Designing a minibinder against a ParB/Sulfiredoxin domain

An isoleucine on one of the target's helices sits at the heart of this site, a hydrophobic spot with a methionine beside it and arginines close by. The target is a ParB/Sulfiredoxin domain-containing protein from Salipaludibacillus, and our binder is a helical miniprotein of 83 residues. Everything you will hear about structures and binding comes from computation, with no measurement behind it.

The target sequence is: MRLSVELIDLQPSQLYLNRNKLRTLIMEGFQAEEIESDPLPVIKYNGELVLIDGHTKAFLADQQGVKNITVKYLAEVDHLNMYQKNVNLCKQEEITLIRDLAKQIIPHEDFERQWVQKHKSTTASNKGIQNDQ

The starting binder is: LKGLSEGEKEKAENKQVAKIMAKVANGEPPEKVKDEKLQKKIRIQAALLILHQRHGIDLMGVSTDQLAKVLKILQEEKAKQEQ

Structure prediction before any mutation:
């Protein structure tokens, strides 16, 4: 389902932006209007709209002065608990708006190590948490 | 015949871009131009300028020289207006 939403209502679920991806989109001449033809995926979690992909594009749209973007609302996603943990991590680091990611732009190698590898291991650790106390 | 238009055309385009970037630096959206190649250059430079101004972010090894030239032209244009 496609919606127009305000960027300030989107909770990030990614703590970092990849510097190389940001540079590439800029050098390609990215315009926020491109999001209309390829809407960004969101889920609803605890009454919030959570952006689950396309953080670099959303960030650039915000920096270009755009207030609203087109999203596609997903009723269900795989790995919901991963997104829940990532939202909590973002909030702990005071990343609660897309524009807050400006302070989290890191080199590609660091993004691969600190974010991509962490996500590969997160699913396994969640299964271990279900223990009774 | 041909030498006339190449260098002078690029200089005129650089001045047009600089005027547009001055408005972007003051918070205005970049003006539309008809030339699609020039319009893309304007979009790229506006994105780089905004990130540099607001956040001190320098993404460029390649485009940093171009941004510096734009900023220098903007300073020269402001000096002329103050005359």
């Amino acid at each position: 389902m496609r919606l127009s939403v305000e960027l300030i209502d989107l909770q990030p679920s990614q703590l970092y932006l990849n510097r190389n991806k940001l540079r590439t989109l800029i050098m390609e001449g990215f315009q926020a209007e491109e999001i209309e033809s390829d809407p960004l995926p969101v889920i609803k979690y605890n009454g919030e709209l959570v952006l689950i992909d396309g953080h670099t594009k959303a960030f650039l749209a915000d920096q270009q002065g755009v207030k609203n973007i087109t999203v596609k609302y997903l009723a269900e996603v795989d790995h919901l608990n991963m997104y829940q943990k990532n939202v909590n991590l973002c909030k702990q680091e005071e990343i609660t708006l897309i524009r807050d990611l400006a302070k989290q732009i890191i080199p590609h190698e660091d993004f691969e190590r600190q974010w991509v590898q962490k996500h590969k291991s997160t699913t396994a650790s969640n299964k271990g948490i279900q223990n009774d106390q | 015949l041909k030498g006339l238009s190449e260098g002078e055309k690029e200089k005129a385009e650089n001045k047009q871009v600089a005027k547009i970037m001055a408005k972007v630096a003051n918070g205005e959206p970049p003006e539309k131009v008809k030339d699609e190649k020039l319009q893309k250059k304007i979009r790229i430079q506006a994105a780089l300028l905004i990130l540099h101004q607001r956040h001190g972010i320098d993404l460029m090894g390649v485009s940093t020289d171009q941004l510096a030239k734009v900023l220098k032209i903007l300073q020269e244009e402001k000096a002329k207006q103050e005359q």

That isoleucine is the target's Ile26, and the binder's second helix covers it with Ile44, Ala47 and Leu48. Toward one end of this helix, Lys40 and Arg43 meet the target's Glu28, Gly29 and Gln31. Toward the other, Leu51 lies against the target's Leu22 and Phe59, and His55 reaches its Gln63 and Ala102. The binder loop that follows touches the target's Arg19, Arg23 and Ile105. We build each design on the best one so far, which I call the reference, and compare the two.

Design 1. We begin with N14D+Q53K+T64R+V70T, spread over all three binder helices, at residues that have no steady contact with the target. This variant should, by prediction, bind more tightly than the starting design. The new side chains make no steady contact either, so the interface offers no explanation, and we cannot single out one swap. All four go forward as the reference.

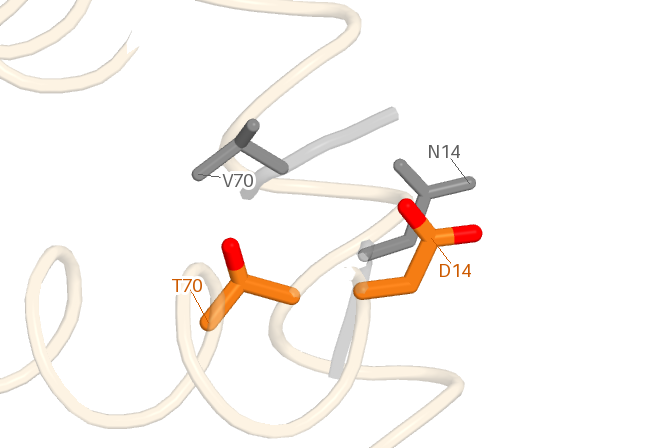
N14D and V70T, with no target residue near enough to draw; in these close-ups old side chains are gray, new ones orange and target residues blue. Only one of the repeated predictions is pictured each time, with dashes for its possible hydrogen bonds; only those that persist from model to model count as bonds in the text.

Design 2. Next is Q39D, at a second-helix glutamine with no lasting hold on the target. Against the target, Q39D makes for an essentially unchanged binder in the prediction. The aspartate also stays out of contact, and although the binder's Arg43 loses its hydrogen bond to the backbone of the target's Gly29, that seems to cost little here. We keep the reference.

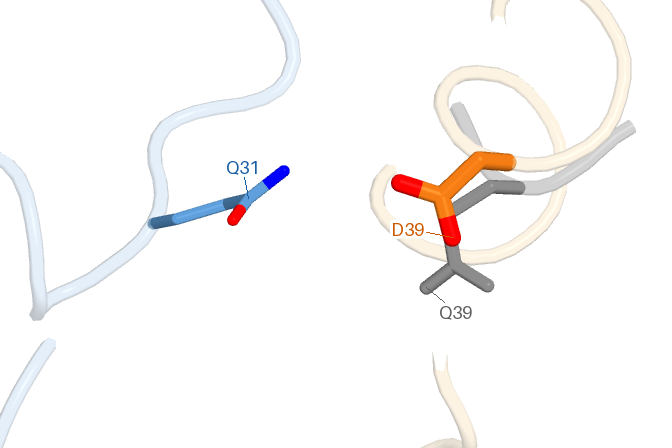
Q39D, shown with the target's Gln31.

Design 3. Now consider I44L+R54A. The binder's Ile44 rests on the target's Ile26 and Met27, while its Arg54 hydrogen bonds to both the side chain and the backbone of the target's Gln63. Predicted affinity for this pair is severely compromised, and the model cannot place the binder with confidence. Leucine branches at a different carbon from isoleucine and may fit the patch poorly, and alanine cannot make the arginine's bonds. Either could be responsible, and we take neither.

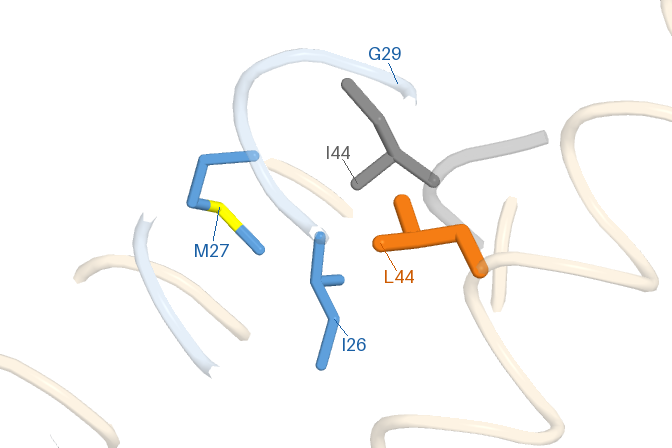
I44L, shown with the target's Ile26, Met27 and Gly29.

Design 4. R43H+I44R+I50L+H55Y all lie on the second helix. Arg43 bonds to the backbone of the target's Gly29 and leans on its Gln31, Ile44 covers its Ile26 and Met27, Ile50 just grazes its Gln63, and His55 bonds to that glutamine while touching its Ala102. Once these swaps are made, the modelled interaction is undermined. There is no reliable pose to inspect. A charged arginine on the hydrophobic patch is a plausible culprit, but so is the shorter reach of histidine or the bulk of tyrosine. The reference stands.

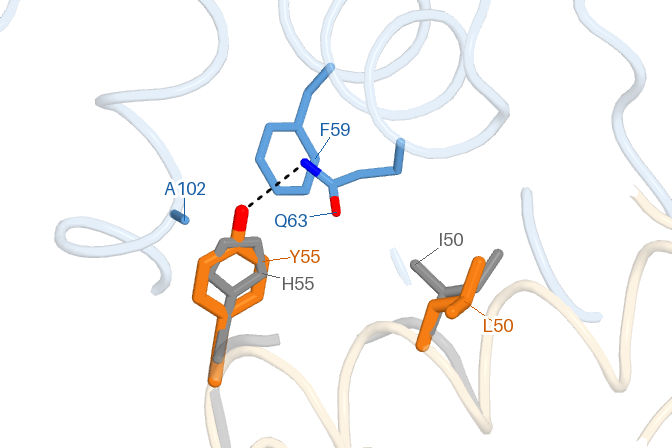
H55Y and I50L, shown with the target's Phe59, Gln63 and Ala102.

Design 5. In R43K+I57E, we change the arginine that meets the target's Gly29 and Gln31, along with a loop isoleucine lying against the target's Ile105. Introduced into this binder, the pair is predicted to impair binding greatly, and the binding mode becomes uncertain. Lysine keeps the charge but lacks arginine's flat, hydrogen-bonding head, and glutamate puts a charge next to a hydrophobic partner. We cannot separate these possible costs, and both swaps are dropped.

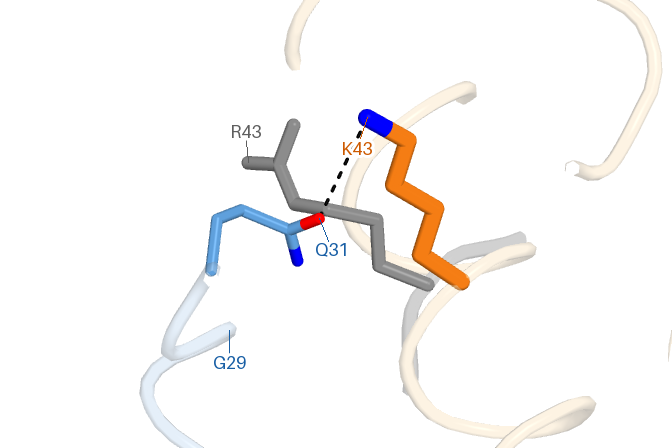
R43K, shown with the target's Gly29 and Gln31.

Design 6. P29K+Q45F replaces a loop proline and a second-helix glutamine, neither in steady contact with the target. The variant's computed affinity increases by a large margin. The new residues have no steady contact either, but the binder's first helix joins the interface: Glu6 and Glu10 hydrogen bond to the target's Asn20, and Glu6 also packs against its His108. Meanwhile the binder's Leu59 stops packing against the target's Arg19. Perhaps the swaps alter how the binder's helices sit together, bringing the first within reach, though we cannot say which swap matters. This becomes the reference.

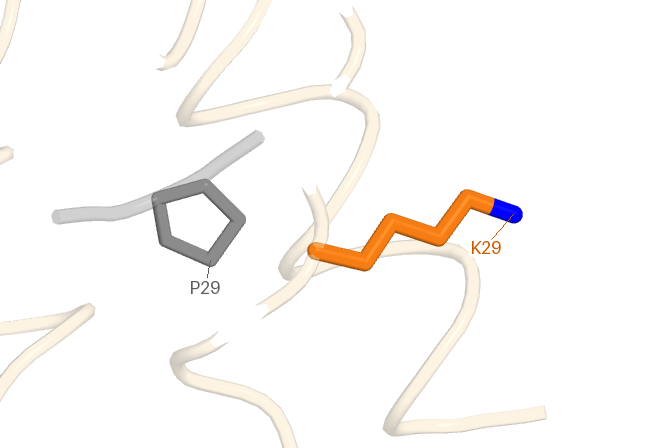
P29K, with the earlier binder laid onto the new pose and no target residue near enough to draw.

Design 7. A46S changes a second-helix alanine that does not steadily touch the target. The A46S variant is expected to bind about as well as the reference. Serine makes no lasting contact, while the binder's Glu10 leaves the target's Asn20 for a salt bridge with its Arg19, which may be a roughly even trade. We stay with alanine.

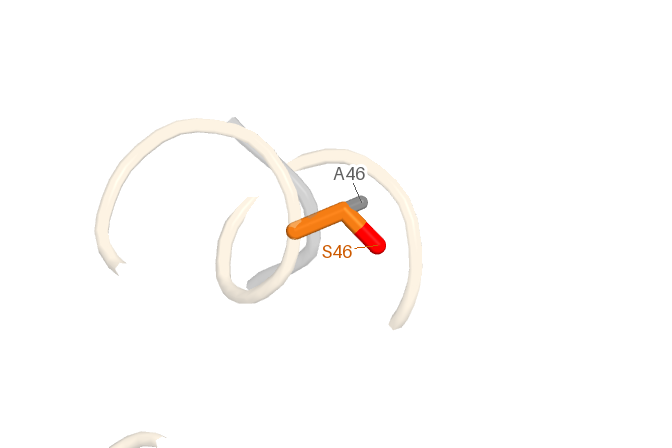
A46S, with no target residue near enough to draw.

Design 8. K40Y replaces the lysine that lies against the target's Glu28 and Gly29. Against the target, this makes for a far worse predicted binder, with no trustworthy pose. Since the swap comes alone, we can pin the loss on this position. A flexible, positive side chain probably suits the acidic neighbour and the adjoining loop better than a rigid, neutral ring does. Lys40 stays.

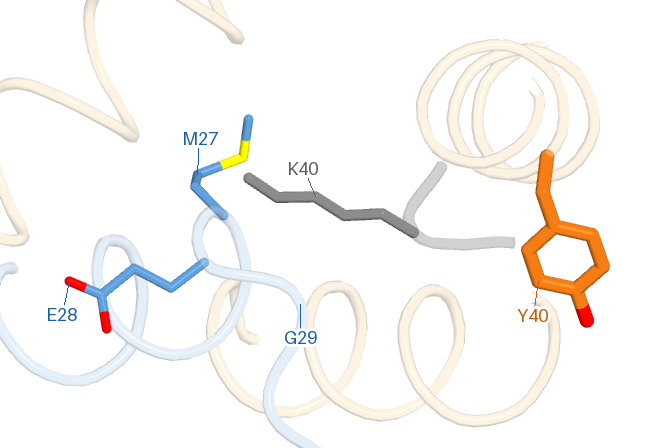
K40Y laid onto the reference's pose, with the target's Met27, Glu28 and Gly29.

Design 9. I44M+R54M puts methionine in place of both the isoleucine on the target's Ile26 and Met27 and the arginine bonded to its Gln63. Predicted affinity here is compromised. The binder's Met44 still covers the same patch, but Met54 has no steady contact. Elsewhere, the backbone of the binder's Asp58 lets go of the target's Arg19, and Glu10 exchanges packing on the target's Asn20 for a salt bridge with that arginine. Losing the bonds to Gln63 is a likely cost, although the two swaps are not tested apart. We keep the reference.

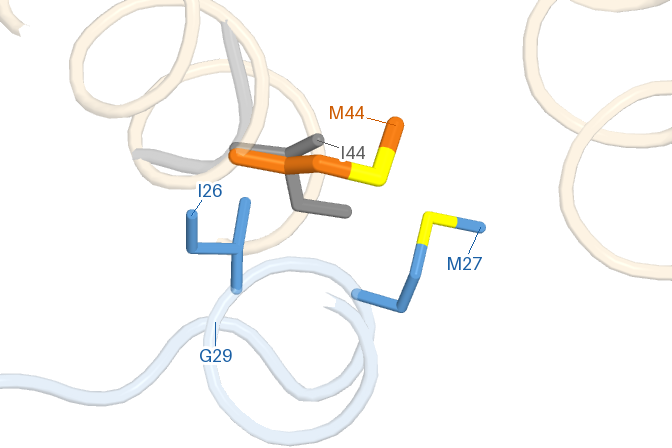
I44M, shown with the target's Ile26, Met27 and Gly29.

Design 10. I44Y changes only the isoleucine that sits on the target's Ile26 and Met27. Once it is made, the computed interaction is badly undermined, and no convincing pose emerges. The likely reading is that this spot suits a compact aliphatic side chain and has little room for a large ring with a polar tip. We retain Ile44.

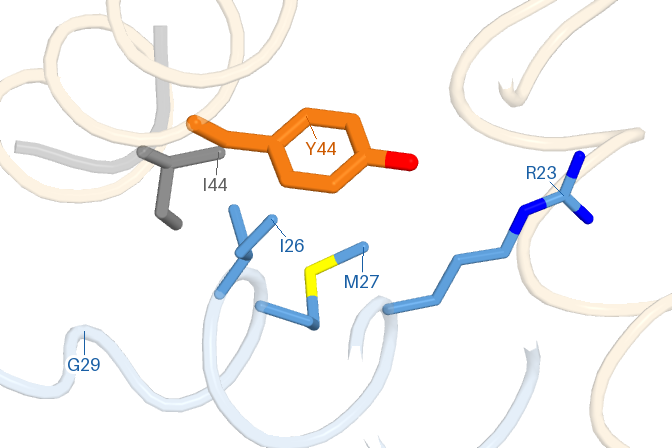
I44Y, shown with the target's Arg23, Ile26, Met27 and Gly29.

Design 11. Here we have D14H+I44A+H55F+L59N. In the present reference, Asp14 forms a salt bridge with the target's Arg23, Ile44 covers its Ile26 and Met27, and His55 meets its Gln63 and Ala102. The binder's Leu59 packs against the target's Leu22 and Arg23, and bonds through its own backbone to Arg19 and Arg23. Together, the swaps are predicted to impair binding heavily, leaving the pose unresolved. They remove a negative charge, a hydrogen-bonding ring and much hydrophobic surface at once, so the blame could lie with any of them. None goes forward.

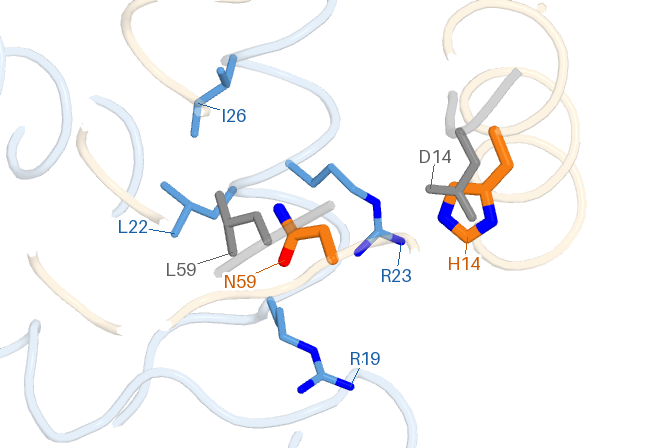
L59N and D14H, shown with the target's Arg19, Leu22, Arg23 and Ile26.

Design 12. Q81R sits near the end of the binder's third helix, where the glutamine has no steady target contact. The variant's predicted affinity increases. The arginine makes no steady contact either, so the contacts leave this gain unexplained. We carry Q81R into the reference.

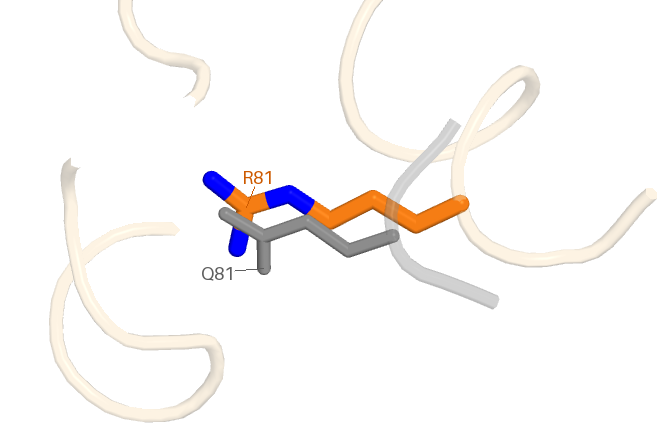
Q81R, with no target residue near enough to draw.

Design 13. We now take I50L by itself, at the isoleucine that only brushes the target's Gln63. According to the model, it should bind about as well as the reference. Leucine packs against Gln63, and the binder's His55 now does too, yet the extra contact brings no clear benefit. This also suggests that I50L was not the main trouble in design 4, although the background has changed since. The reference is unchanged.

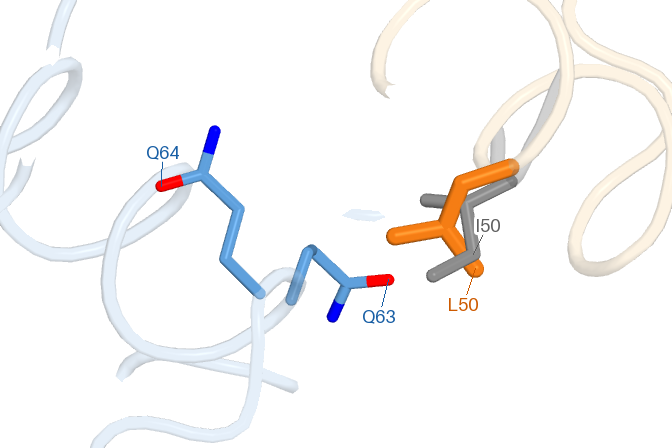
I50L, shown with the target's Gln63 and Gln64.

Design 14. P30L replaces the binder's remaining loop proline, next to position 29 and without steady target contact. Against the target, it makes for a better binder in the prediction. Leucine gains no steady contact, and the backbone of the binder's Asp58 loses its bond to the target's Arg19, so the contacts do not account for the result. Removing a proline may let the loop settle differently, but that is conjecture. P30L joins the reference.

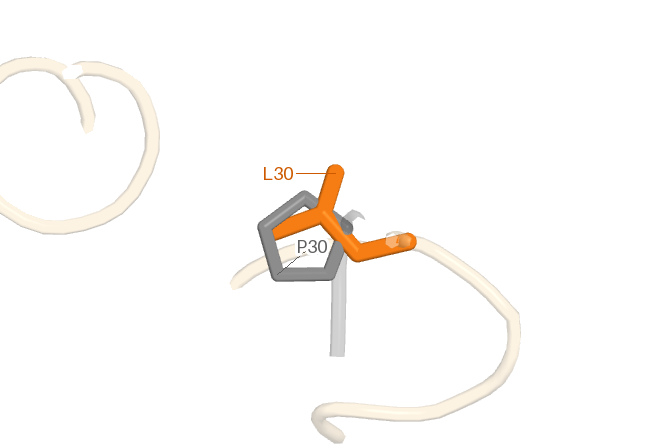
P30L, with no target residue near enough to draw.

Design 15. E13Q+D14N turns two acids on the first helix into amides, reversing the earlier swap at position 14. Both acids form salt bridges with the target's Arg23, and Glu13 also bonds to its Thr24 and rests on its Met27. Predicted affinity is essentially unaltered. Both amides hydrogen bond to Arg23, and the binder's Gln13 keeps the other contacts, so neutral hydrogen bonds can apparently stand in for the charge pairs. We keep the acids.

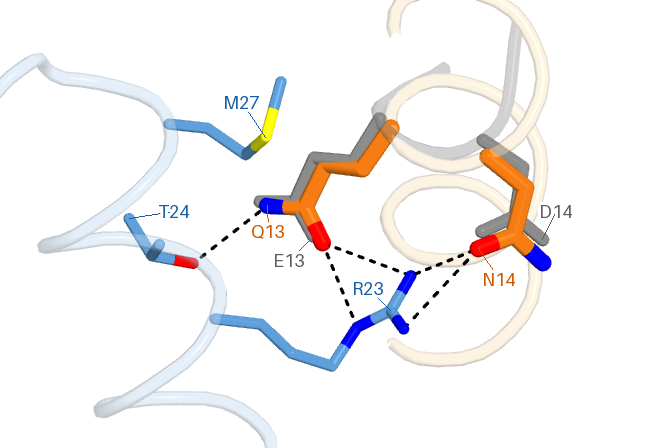
E13Q and D14N, shown with the target's Arg23, Thr24 and Met27.

Design 16. Q16V changes a first-helix glutamine that lies against the target's Met27. With this swap made, the modelled interaction is preserved at about the reference's level. Valine packs on the same methionine, which suggests that either side chain offers enough carbon surface. Gln16 stays.

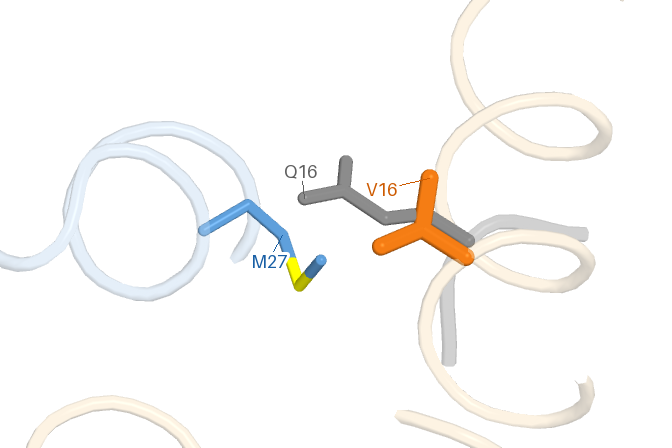
Q16V, shown with the target's Met27.

Design 17. In E6K+M60E, the glutamate bonds to the target's Asn20 and touches its His108, while the loop methionine packs against its Arg23 and Met27. Introduced into this binder, the pair sharply impairs predicted binding. Lys6 still touches both partners, now bonding to Asn20 through its own backbone, but Glu60 has no steady contact. The binder's Leu51 shifts from the target's Phe59 and Gln63 to its Leu22 and Ile26, Arg54 loses its bond to the Gln63 backbone, and Glu10 gains a salt bridge with Arg23. Lost methionine packing may unsettle the interface, though the charge reversal could contribute too. Both swaps are dropped.

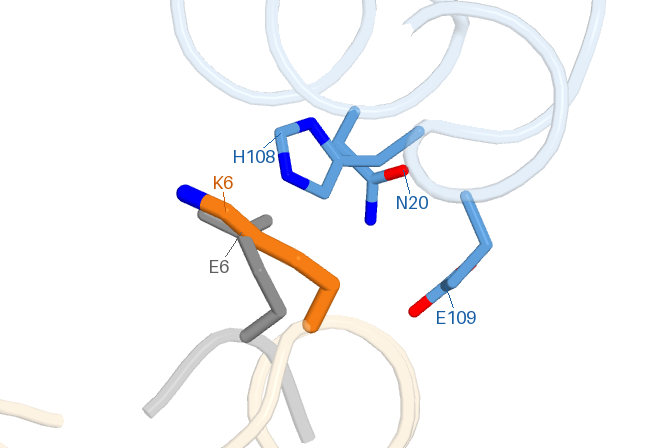
E6K, shown with the target's Asn20, His108 and Glu109.

Design 18. L59Y replaces the loop leucine that packs on the target's Leu22 and Arg23 and whose backbone bonds to its Arg19 and Arg23. The variant's computed affinity decreases steeply. Tyrosine packs against all three, and the binder's Arg43 gains a bond to the target's Gln31, but the backbone bond to Arg19 is gone. The larger ring probably pushes the loop out of its preferred position, so touching more of the target need not mean fitting it better. We keep Leu59.

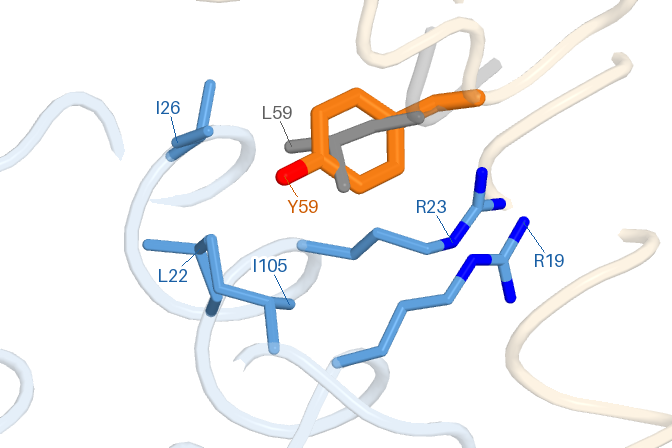
L59Y, shown with the target's Arg19, Leu22, Arg23, Ile26 and Ile105.

The best overall is therefore design 14, carrying N14D+P29K+P30L+Q45F+Q53K+T64R+V70T+Q81R. It is predicted to bind far better than the starting design, with a confidently modelled interface.

Its sequence is: LKGLSEGEKEKAEDKQVAKIMAKVANGEKLEKVKDEKLQKKIRIFAALLILHKRHGIDLMGVSRDQLAKTLKILQEEKAKREQ

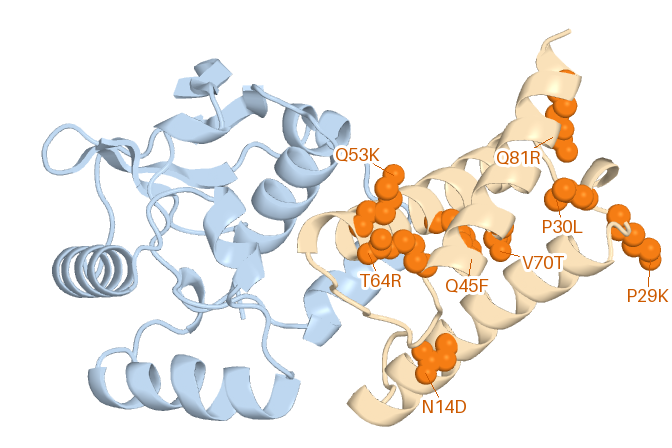
The final complex, with the target pale blue, the binder pale orange and side chains that differ from the start as orange spheres.

So what does this target want? The predictions favor an aliphatic core over its Ile26 and Met27, supplied by the binder's Ile44, Ala47 and Leu48, with Leu51 alongside on the target's Phe59. They favor leucine at binder position 59, against the target's Leu22 and Arg23, and a flexible, positive lysine at position 40, beside its Glu28. Avoid tyrosine at 40, 44 and 59, since each alone causes a large predicted loss.

Around that core, the predictions favor keeping Arg43 by the target's Gly29, Arg54 and His55 as hydrogen-bonding partners for its Gln63, and hydrophobic Met60 on its Arg23 and Met27, although these were only changed alongside other swaps. They also favor a first helix that offers polar side chains to the target's Asn20 and Arg23, with acids or amides serving about equally at binder positions 13 and 14. Finally, every predicted gain comes from swaps at positions with no steady target contact at the time, so the predictions favor preserving the core and exploring the scaffold that holds it in place.